# Reshaping a nanobody against RsfS

Our target is the ribosomal silencing factor RsfS: MTTEAQVIKTQLPNPPPSVPALLASVHAALEELKAKDAVEIDVRGKSSVADYLVIASGTSTRHVKSIGDEVVRFAKDLGVMPLGVEGEREAEWVLVDLGDVIVHVMLPRVREFYALERLWTVGDQPPSSADGEQQEAG

Our starting nanobody, numbered sequentially along its chain: QVQLVQSGGGLVQAGGSLRLSCAASVRPSLIRSMGWYRQAPGKQRELVADINAGGNTNYADSGKGRFTISRDNAKNTVYLQMNRLKPEDTAVYYCHARLFPSPNGEAWGQGTQVTVSS

Structure prediction before any mutation:
């Protein structure tokens, strides 16, 4: 009897959350804290590191940070540990990396400036360097 | 801190090929774009090619049709395949990355010399 076969036959700990369940958890956290203008982008086939991106706005740096914290809390309650959280100090743009789902929470002016959605949206693919090569660098 | 480690480069005769590699020290999810710039003596640093997180590529006219950028996300590495090299391609080539979240997240590699003799 192989250890793999024995593990399969015994009740495993709770199965890992499905991607739809993880997405639902993210959207619930966004709704709980009243994040603005949430969008979900399917990036399968364009990104080998995630299945979906979720992008939303907060109305202030405090709100952006709170939304990011809530996304993290809901994910942990679902059994998903974040791979990382970036941008919390300034909180103009917070990235929560949940593996299969990556969440961006941004101030509206930052979101408009970087036009992040255009990187993956169908039929609109601006050159990344043209979109802010000078502005993003400096 | 983000590190970009370059490999490849060197001396090649005109018409030859080289492959440049650049490995990043951060998770691929944090990389918005990666690519190469080059700088010949007395000239400004110029874009050669880049590839963004969505997989879209951008090429400068000078290398279009001869250079191909590609990405291996499992190795967190981008490659620049340079074919039909010309003496005009002689320069120091720098790997460059833009990161999420920004406004100021970028990194540069150490540079590698490419020399194309006639």
């Amino acid at each position: 009897m192989t250890t793999e076969a024995q593990v399969i036959k015994t009740q495993l700990p709770n199965p890992p959350p499905s991607v739809p369940a993880l997405l639902a958890s993210v959207h619930a956290a966004l709704e709980e804290l009243k994040a603005k203008d949430a969008v979900e982008i399917d990036v399968r086939g364009k990104s080998s590191v995630a299945d979906y991106l979720v992008i939303a706005s907060g109305t202030s740096t405090r709100h952006v940070k709170s939304i990011g914290d809530e996304v993290v809390r809901f994910a942990k309650d679902l059994g998903v540990m974040p791979l990382g959280v970036e941008g919390e100090r300034e909180a103009e743009w917070v990235l929560v990396d949940l593996g299969d789902v990556i969440v961006h929470v941004m101030l509206p002016r930052v979101r408009e400036f970087y036009a992040l959605e255009r990187l993956w949206t169908v039929g609109d693919q601006p050159p990344s360097s043209a979109d802010g090569e000078q502005q993003e660098a400096g | 801190q983000v590190q970009l480690v370059q490999s490849g480069g060197g001396l090649v005769q005109a018409g030859g090929s080289l492959r440049l590699s650049c490995a990043a020290s951060v998770r691929p999810s944090l990389i918005r774009s990666m690519g190469w710039y080059r700088q010949a003596p007395g000239k400004q640093r110029e874009l050669v090619a880049d590839i963004n997180a969505g997989g879209n590529t951008n090429y400068a006219d000078s290398g279009k049709g001869r250079f191909t950028i590609s990405r291996d996300n499992a190795k967190n590495t981008v490659y620049l395949q340079m074919n039909r090299l010309k003496p005009e391609d002689t320069a120091v080539y720098y790997c460059h990355a833009r990161l999420f979240p920004s406004p100021n997240g970028e990194a540069w590699g150490q540079g590698t010399q490419v020399t194309v003799s006639s």

Every structure and binding outcome here is computed, and nothing has been measured.

## F100M

We begin in the binder's CDR3, where Phe100 rests against the target's Trp93, Leu95, His104, Leu116, Leu119 and Trp120. With methionine there, predicted binding is stronger, and this becomes our baseline. Met100 keeps only Trp93 and His104, but Pro101 gains the target's Leu95, and the loop trades Ser102's contact with target Tyr114 for a backbone hydrogen bond from Pro103. Perhaps a flexible side chain lets the whole loop settle.

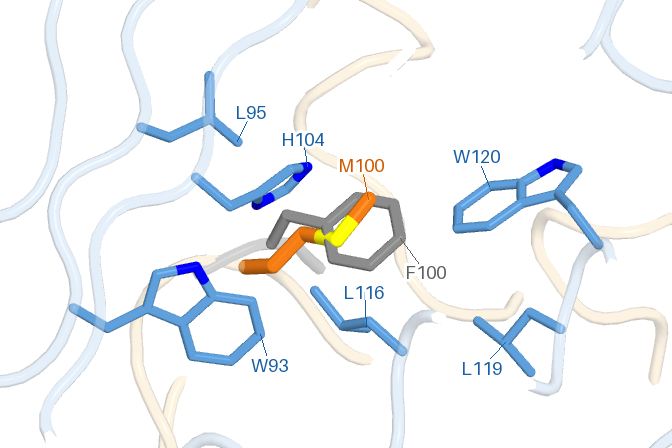
F100M near target Trp93, His104 and Trp120, with the old side chain gray, the new one orange and target residues blue. Here and below, any dashes link polar atoms that lie close in one sampled model; the description keeps to bonds found in a majority of the models.

## A53Y

In CDR2, Ala53 touches the target's Trp120. Make it tyrosine, and the mutant comes out far behind in the prediction. No reliable pose emerges, possibly because the ring cannot be accommodated in this setting.

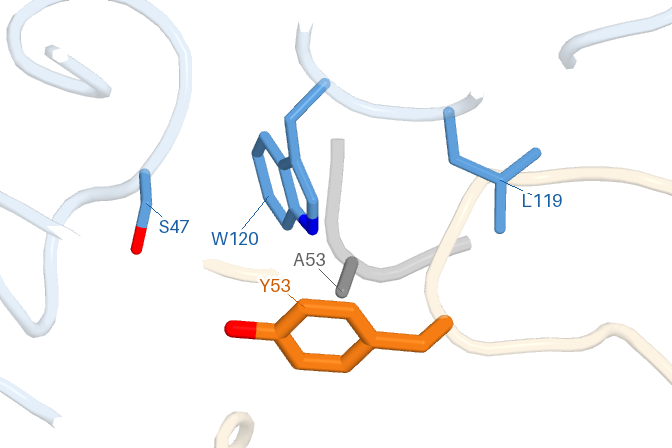
A53Y beside target Ser47, Leu119 and Trp120.

## R27E

Arg27, in CDR1, lies against target Leu83 and forms a salt bridge with Asp97. Glutamate here has a strongly negative predicted effect. The complex has no dependable arrangement, and the likely reason is that we now have one acid facing another.

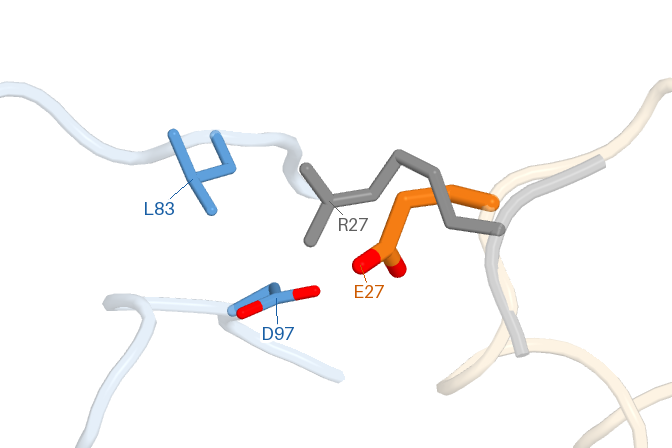
R27E laid onto the baseline pose, with target Leu83 and Asp97.

## E106R

Next comes a charge reversal at CDR3's Glu106, which has no lasting contact with the target. The mutant is far inferior by the score. Its placement is uncertain, and the contacts do not tell us why.

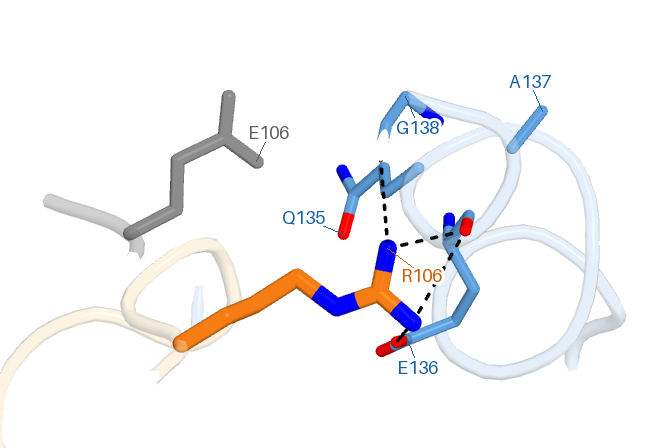
E106R with target Gln135, Glu136, Ala137 and Gly138.

## R27F/N56W/N58S

Now Arg27, the partner of target Leu83 and Asp97, changes along with two CDR2 residues: Asn56, which touches target Pro127, and Asn58, which has no regular partner. This mutant is predicted to bind much more weakly, with no trustworthy pose. Losing the salt bridge is a plausible cause, though we cannot separate the three mutations.

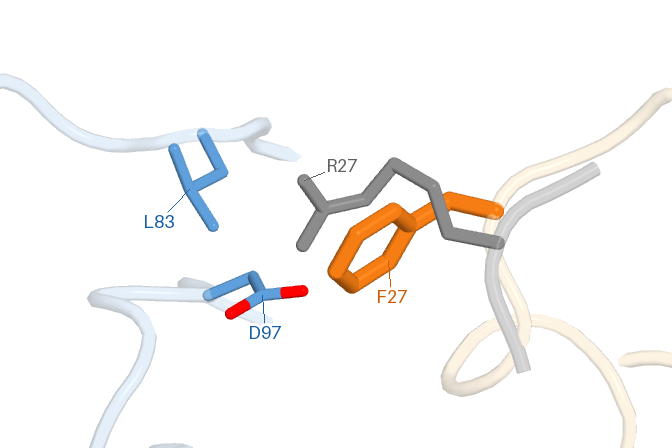
R27F laid onto the baseline pose, near target Leu83 and Asp97.

## P101Q

Back in CDR3, Pro101 sits against the target's Glu86, Trp93 and Leu95. With glutamine, predicted binding is weaker. Gln101 keeps all three and adds a hydrogen bond to Trp93's backbone, while Arg32 and Arg71 reach target Leu119 and Ser47. But Met100 loses target His104, and Pro103 loses its bond to Tyr114. Proline's rigidity may be what holds those neighbors in place.

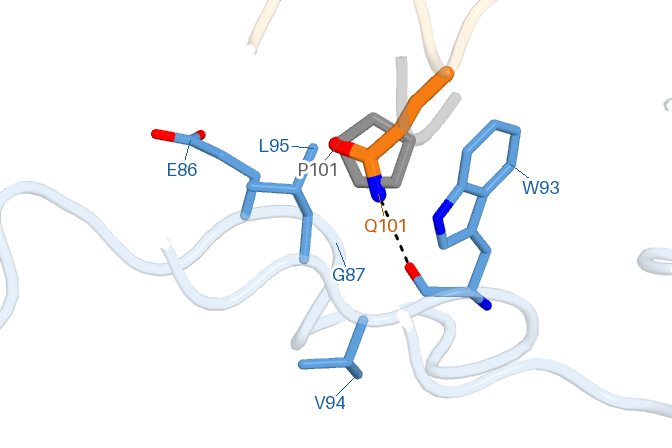
P101Q among target Glu86, Trp93 and Leu95.

## R32Y/R98E/M100F

CDR1's Arg32 touches target Tyr114 and pairs with Asp131. In CDR3, Arg98 grazes the target's tail, and Met100 meets Trp93 and His104. Changing all three puts the mutant far behind in the prediction. The binder shifts, Tyr32 contacts target Tyr114, Leu116 and Leu119, Glu98 finds no steady partner, and Phe100 meets Trp93 and Leu95. Removing two positive charges near an acidic tail may contribute, but no mutation is isolated.

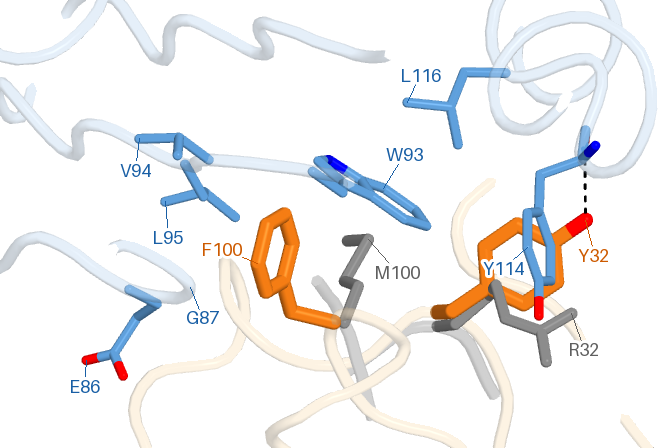
M100F and R32Y, with target Trp93, Leu95, Tyr114 and Leu116.

## L30R

Leu30, in CDR1, leans on the target's Glu86 and Leu95. The arginine mutant is predicted to bind more tightly, so we carry it forward with Met100. Arg30 gives up Leu95 but forms a salt bridge with Glu86, and Arg32 picks up target Leu119. An acidic neighbor probably suits a positive side chain better than a hydrocarbon.

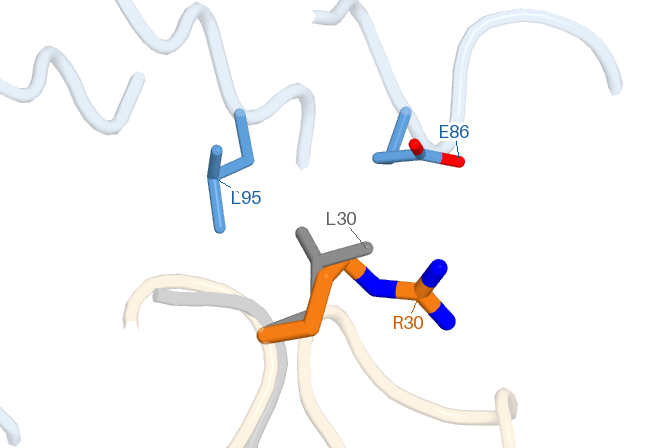
L30R next to target Glu86 and Leu95.

## P28L/A53Y/N56R

CDR1's Pro28 brushes target Val49, Ala53 touches Trp120, and Asn56 just reaches Leu119. The predicted effect of replacing them together is strongly negative. Leu28 still only brushes Val49, Tyr53 meets the target's Leu53 and Trp120, and Arg56 meets Pro126. However, the binder moves: Arg32 and Asn52 lose target Leu119, and framework Asn73 loses its hydrogen bond to Ser47's backbone. Those losses may outweigh the gains.

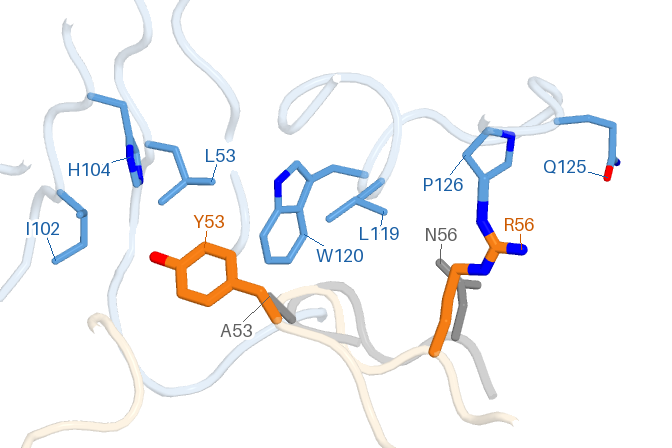
A53Y and N56R, with target Leu53, Trp120 and Pro126.

## A53Y with Arg30 in place

What about changing only Ala53, the neighbor of target Trp120, on this baseline? The mutant is far inferior by the score. Tyr53 reaches the target's Leu53 and Trp120, but the pose moves, and Arg32 and Asn52 again lose Leu119. In these surroundings, the ring seems to fit only by displacing other contacts.

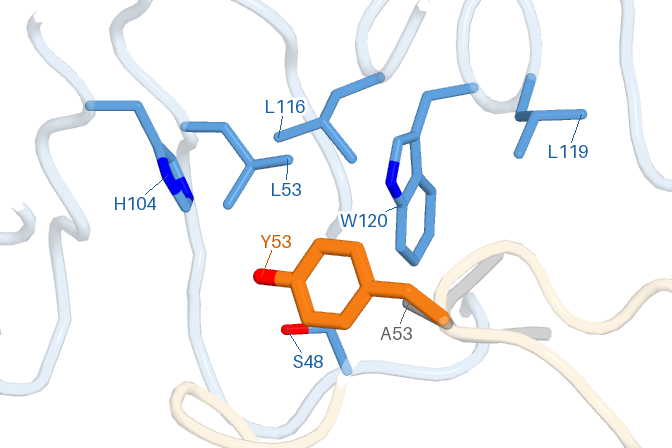
A53Y among target Leu53, His104, Leu119 and Trp120.

## R27K/R32I/R98N

Here we replace three arginines. Arg27 holds target Leu83 and Asp97, Arg32 touches Leu119 and Tyr114 and hydrogen-bonds to the latter's backbone, and Arg98 skims Gln134. Predicted binding is much weaker, and no convincing pose appears. Lysine keeps the charge at 27 but may not reproduce arginine's geometry; either other mutation could also be responsible.

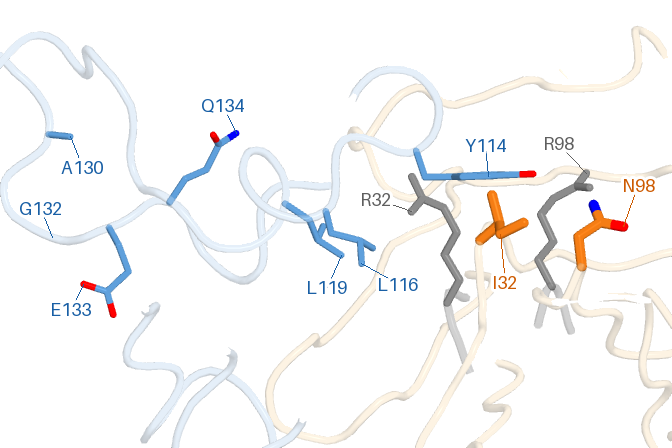
R32I and R98N, with target Tyr114, Leu119 and Gln134.

## G55T

Gly55, in CDR2, makes no consistent contact with the target. With threonine, the mutant falls far behind in the prediction and cannot be placed reliably. Contacts offer no explanation, although glycine permits backbone turns that a branched residue resists.

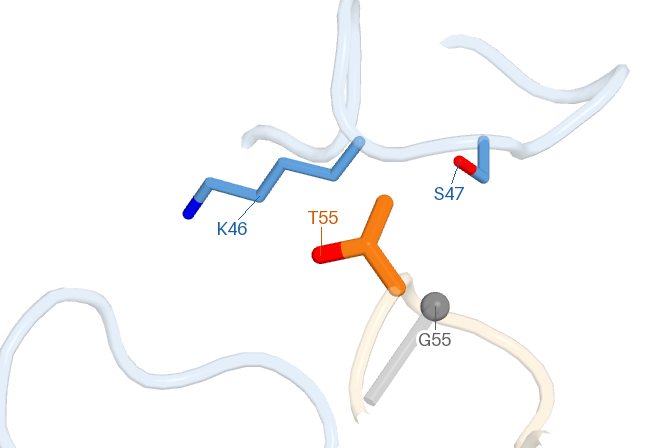
G55T laid onto the baseline pose, near target Lys46 and Ser47.

## R27K/N52Q/R98H

This mutant alters Arg27, at target Leu83 and Asp97, together with CDR2's Asn52, against Leu119, and Arg98, at the edge of Gln134. It is predicted to bind far more weakly, again without a credible pose. Every replacement of Arg27 so far has ended this way, which suggests it is an anchor, though only glutamate was tried alone.

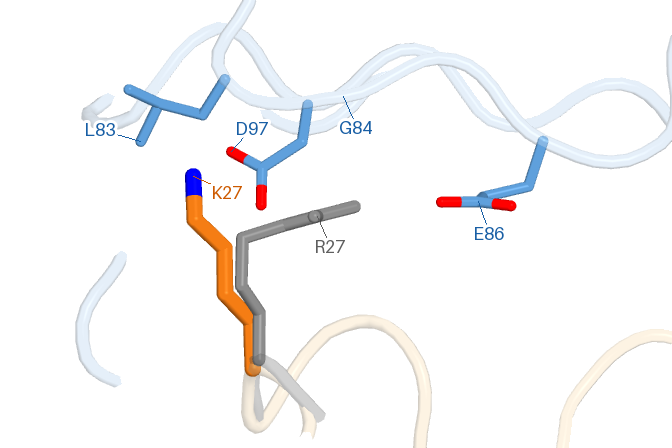
R27K laid onto the baseline pose, with target Leu83, Glu86 and Asp97.

## P28L/R32L/A53Y

Now we combine mutations at Pro28, which brushes target Val49; Arg32, which engages Tyr114 and Leu119; and Ala53, beside Trp120. The mutant is superior by the score, and all three join the baseline.

The pose shifts, and Tyr53 nestles among the target's Leu53, His104, Leu119 and Trp120, hydrogen-bonding to His104. Leu32 keeps Tyr114, while Leu28 has no steady partner. Asn52 loses target Leu119, but Asn73 gains a bond to Ser48's backbone. Why does tyrosine suit the site now? Perhaps the shorter residue at 32 lets the binder reposition and seat the ring. That fits the earlier mutant carrying Leu28 and Tyr53 with Arg32, but it also had Arg56, so credit stays with the combination.

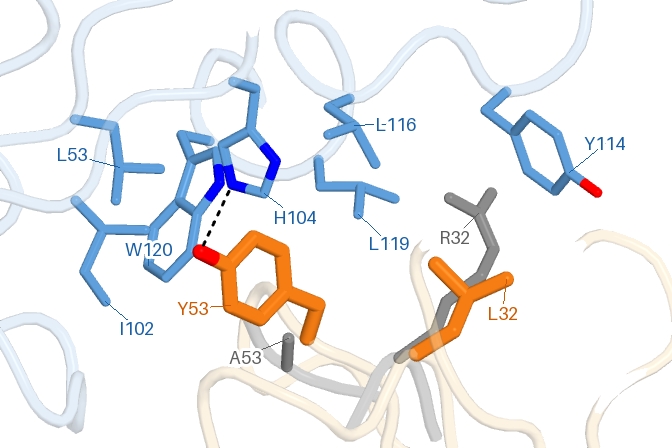
A53Y and R32L, with target Leu53, His104, Tyr114, Leu119 and Trp120.

## Y53K

Take that Tyr53, surrounded by target Leu53, His104, Leu119 and Trp120, and make it lysine. The predicted effect is strongly negative, leaving no well-defined pose. We have probably lost both ring packing and the hydrogen bond, while putting a charge into a largely hydrophobic pocket.

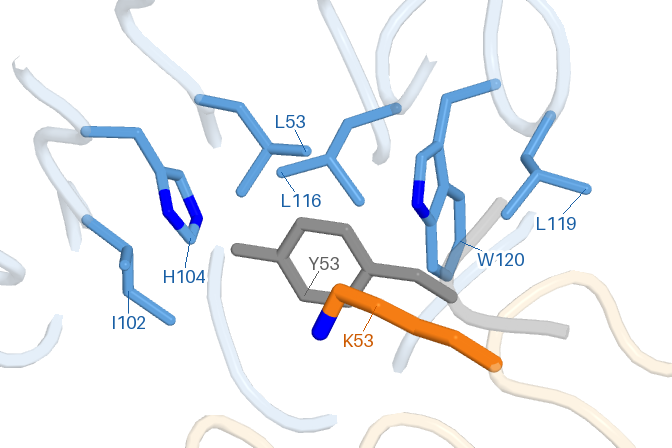
Y53K among target Leu53, His104, Leu119 and Trp120.

## G54N

Next door, Gly54 lightly contacts the target's Lys46, Leu119 and Trp120. The asparagine mutant comes out behind in the prediction. Asn54 presses against Leu119 and Trp120 and hydrogen-bonds to Leu119's backbone, yet the binder shifts. The added side chain may disturb the fit more than its contacts repay.

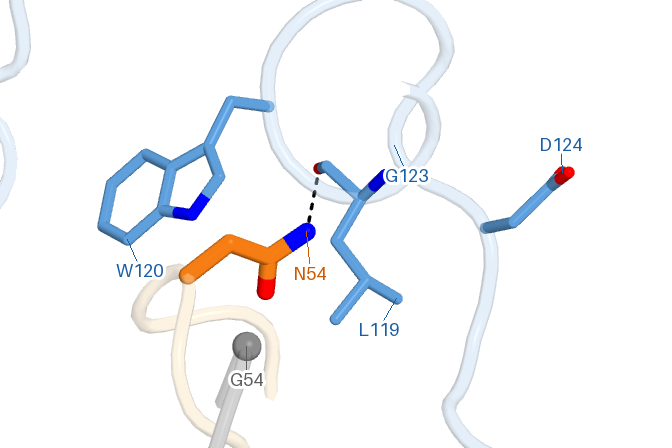
G54N beside target Leu119, Trp120, Gly123 and Asp124.

## N56E

Asn56 sits on the fringe of target Leu119 and Asp124. With glutamate, predicted binding is weaker. Glu56 holds no steady contact, the pose moves, and Tyr53 loses its packing against target His104. Repulsion from Asp124 is one possible cause.

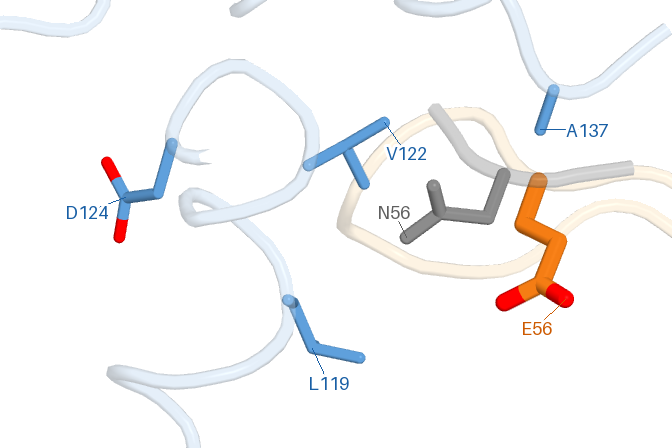
N56E near target Leu119, Val122 and Asp124.

## What RsfS wants from a binder

Our best design carries P28L/L30R/R32L/A53Y/F100M. It is far superior to the start by the score, and its predicted interface is confident.

Its sequence is: QVQLVQSGGGLVQAGGSLRLSCAASVRLSRILSMGWYRQAPGKQRELVADINYGGNTNYADSGKGRFTISRDNAKNTVYLQMNRLKPEDTAVYYCHARLMPSPNGEAWGQGTQVTVSS

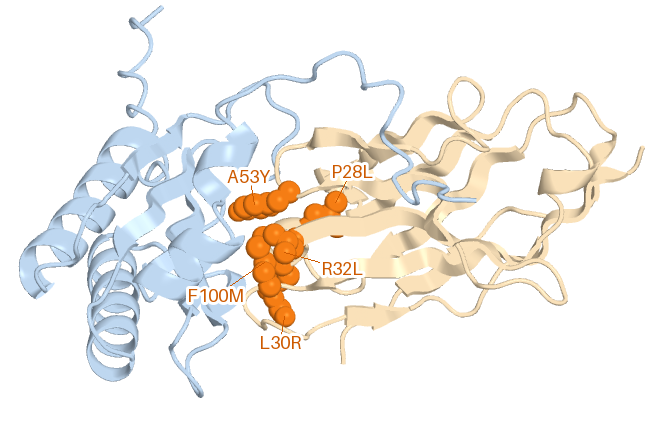
The final complex, with the target pale blue, the binder pale orange and side chains that differ from the start as orange spheres.

The predictions favor positive charge in CDR1 facing the target's acidic strand residues: Arg27 for Asp97 and Arg30 for Glu86, with Ser29 also hydrogen-bonding to Asp97. In CDR3, they favor flexible, hydrophobic Met100 and rigid Pro101 over target Trp93 and Leu95. The pocket formed by the target's Leu53, His104, Leu119 and Trp120 suits an aromatic hydrogen-bonder, Tyr53, but here only alongside Leu28 and Leu32, the latter resting on target Tyr114. Framework Arg71 and Asn73 complete the interface, bonding to the backbone of the target's Ser47 and Ser48 loop.

The predictions argue against acids at binder positions 27 and 56, lysine at 53, arginine at 106, and adding side chains at Gly54 or Gly55. Above all, they favor side chains that fit together, since an extra contact can cost more than it brings when it moves the rest of the binder.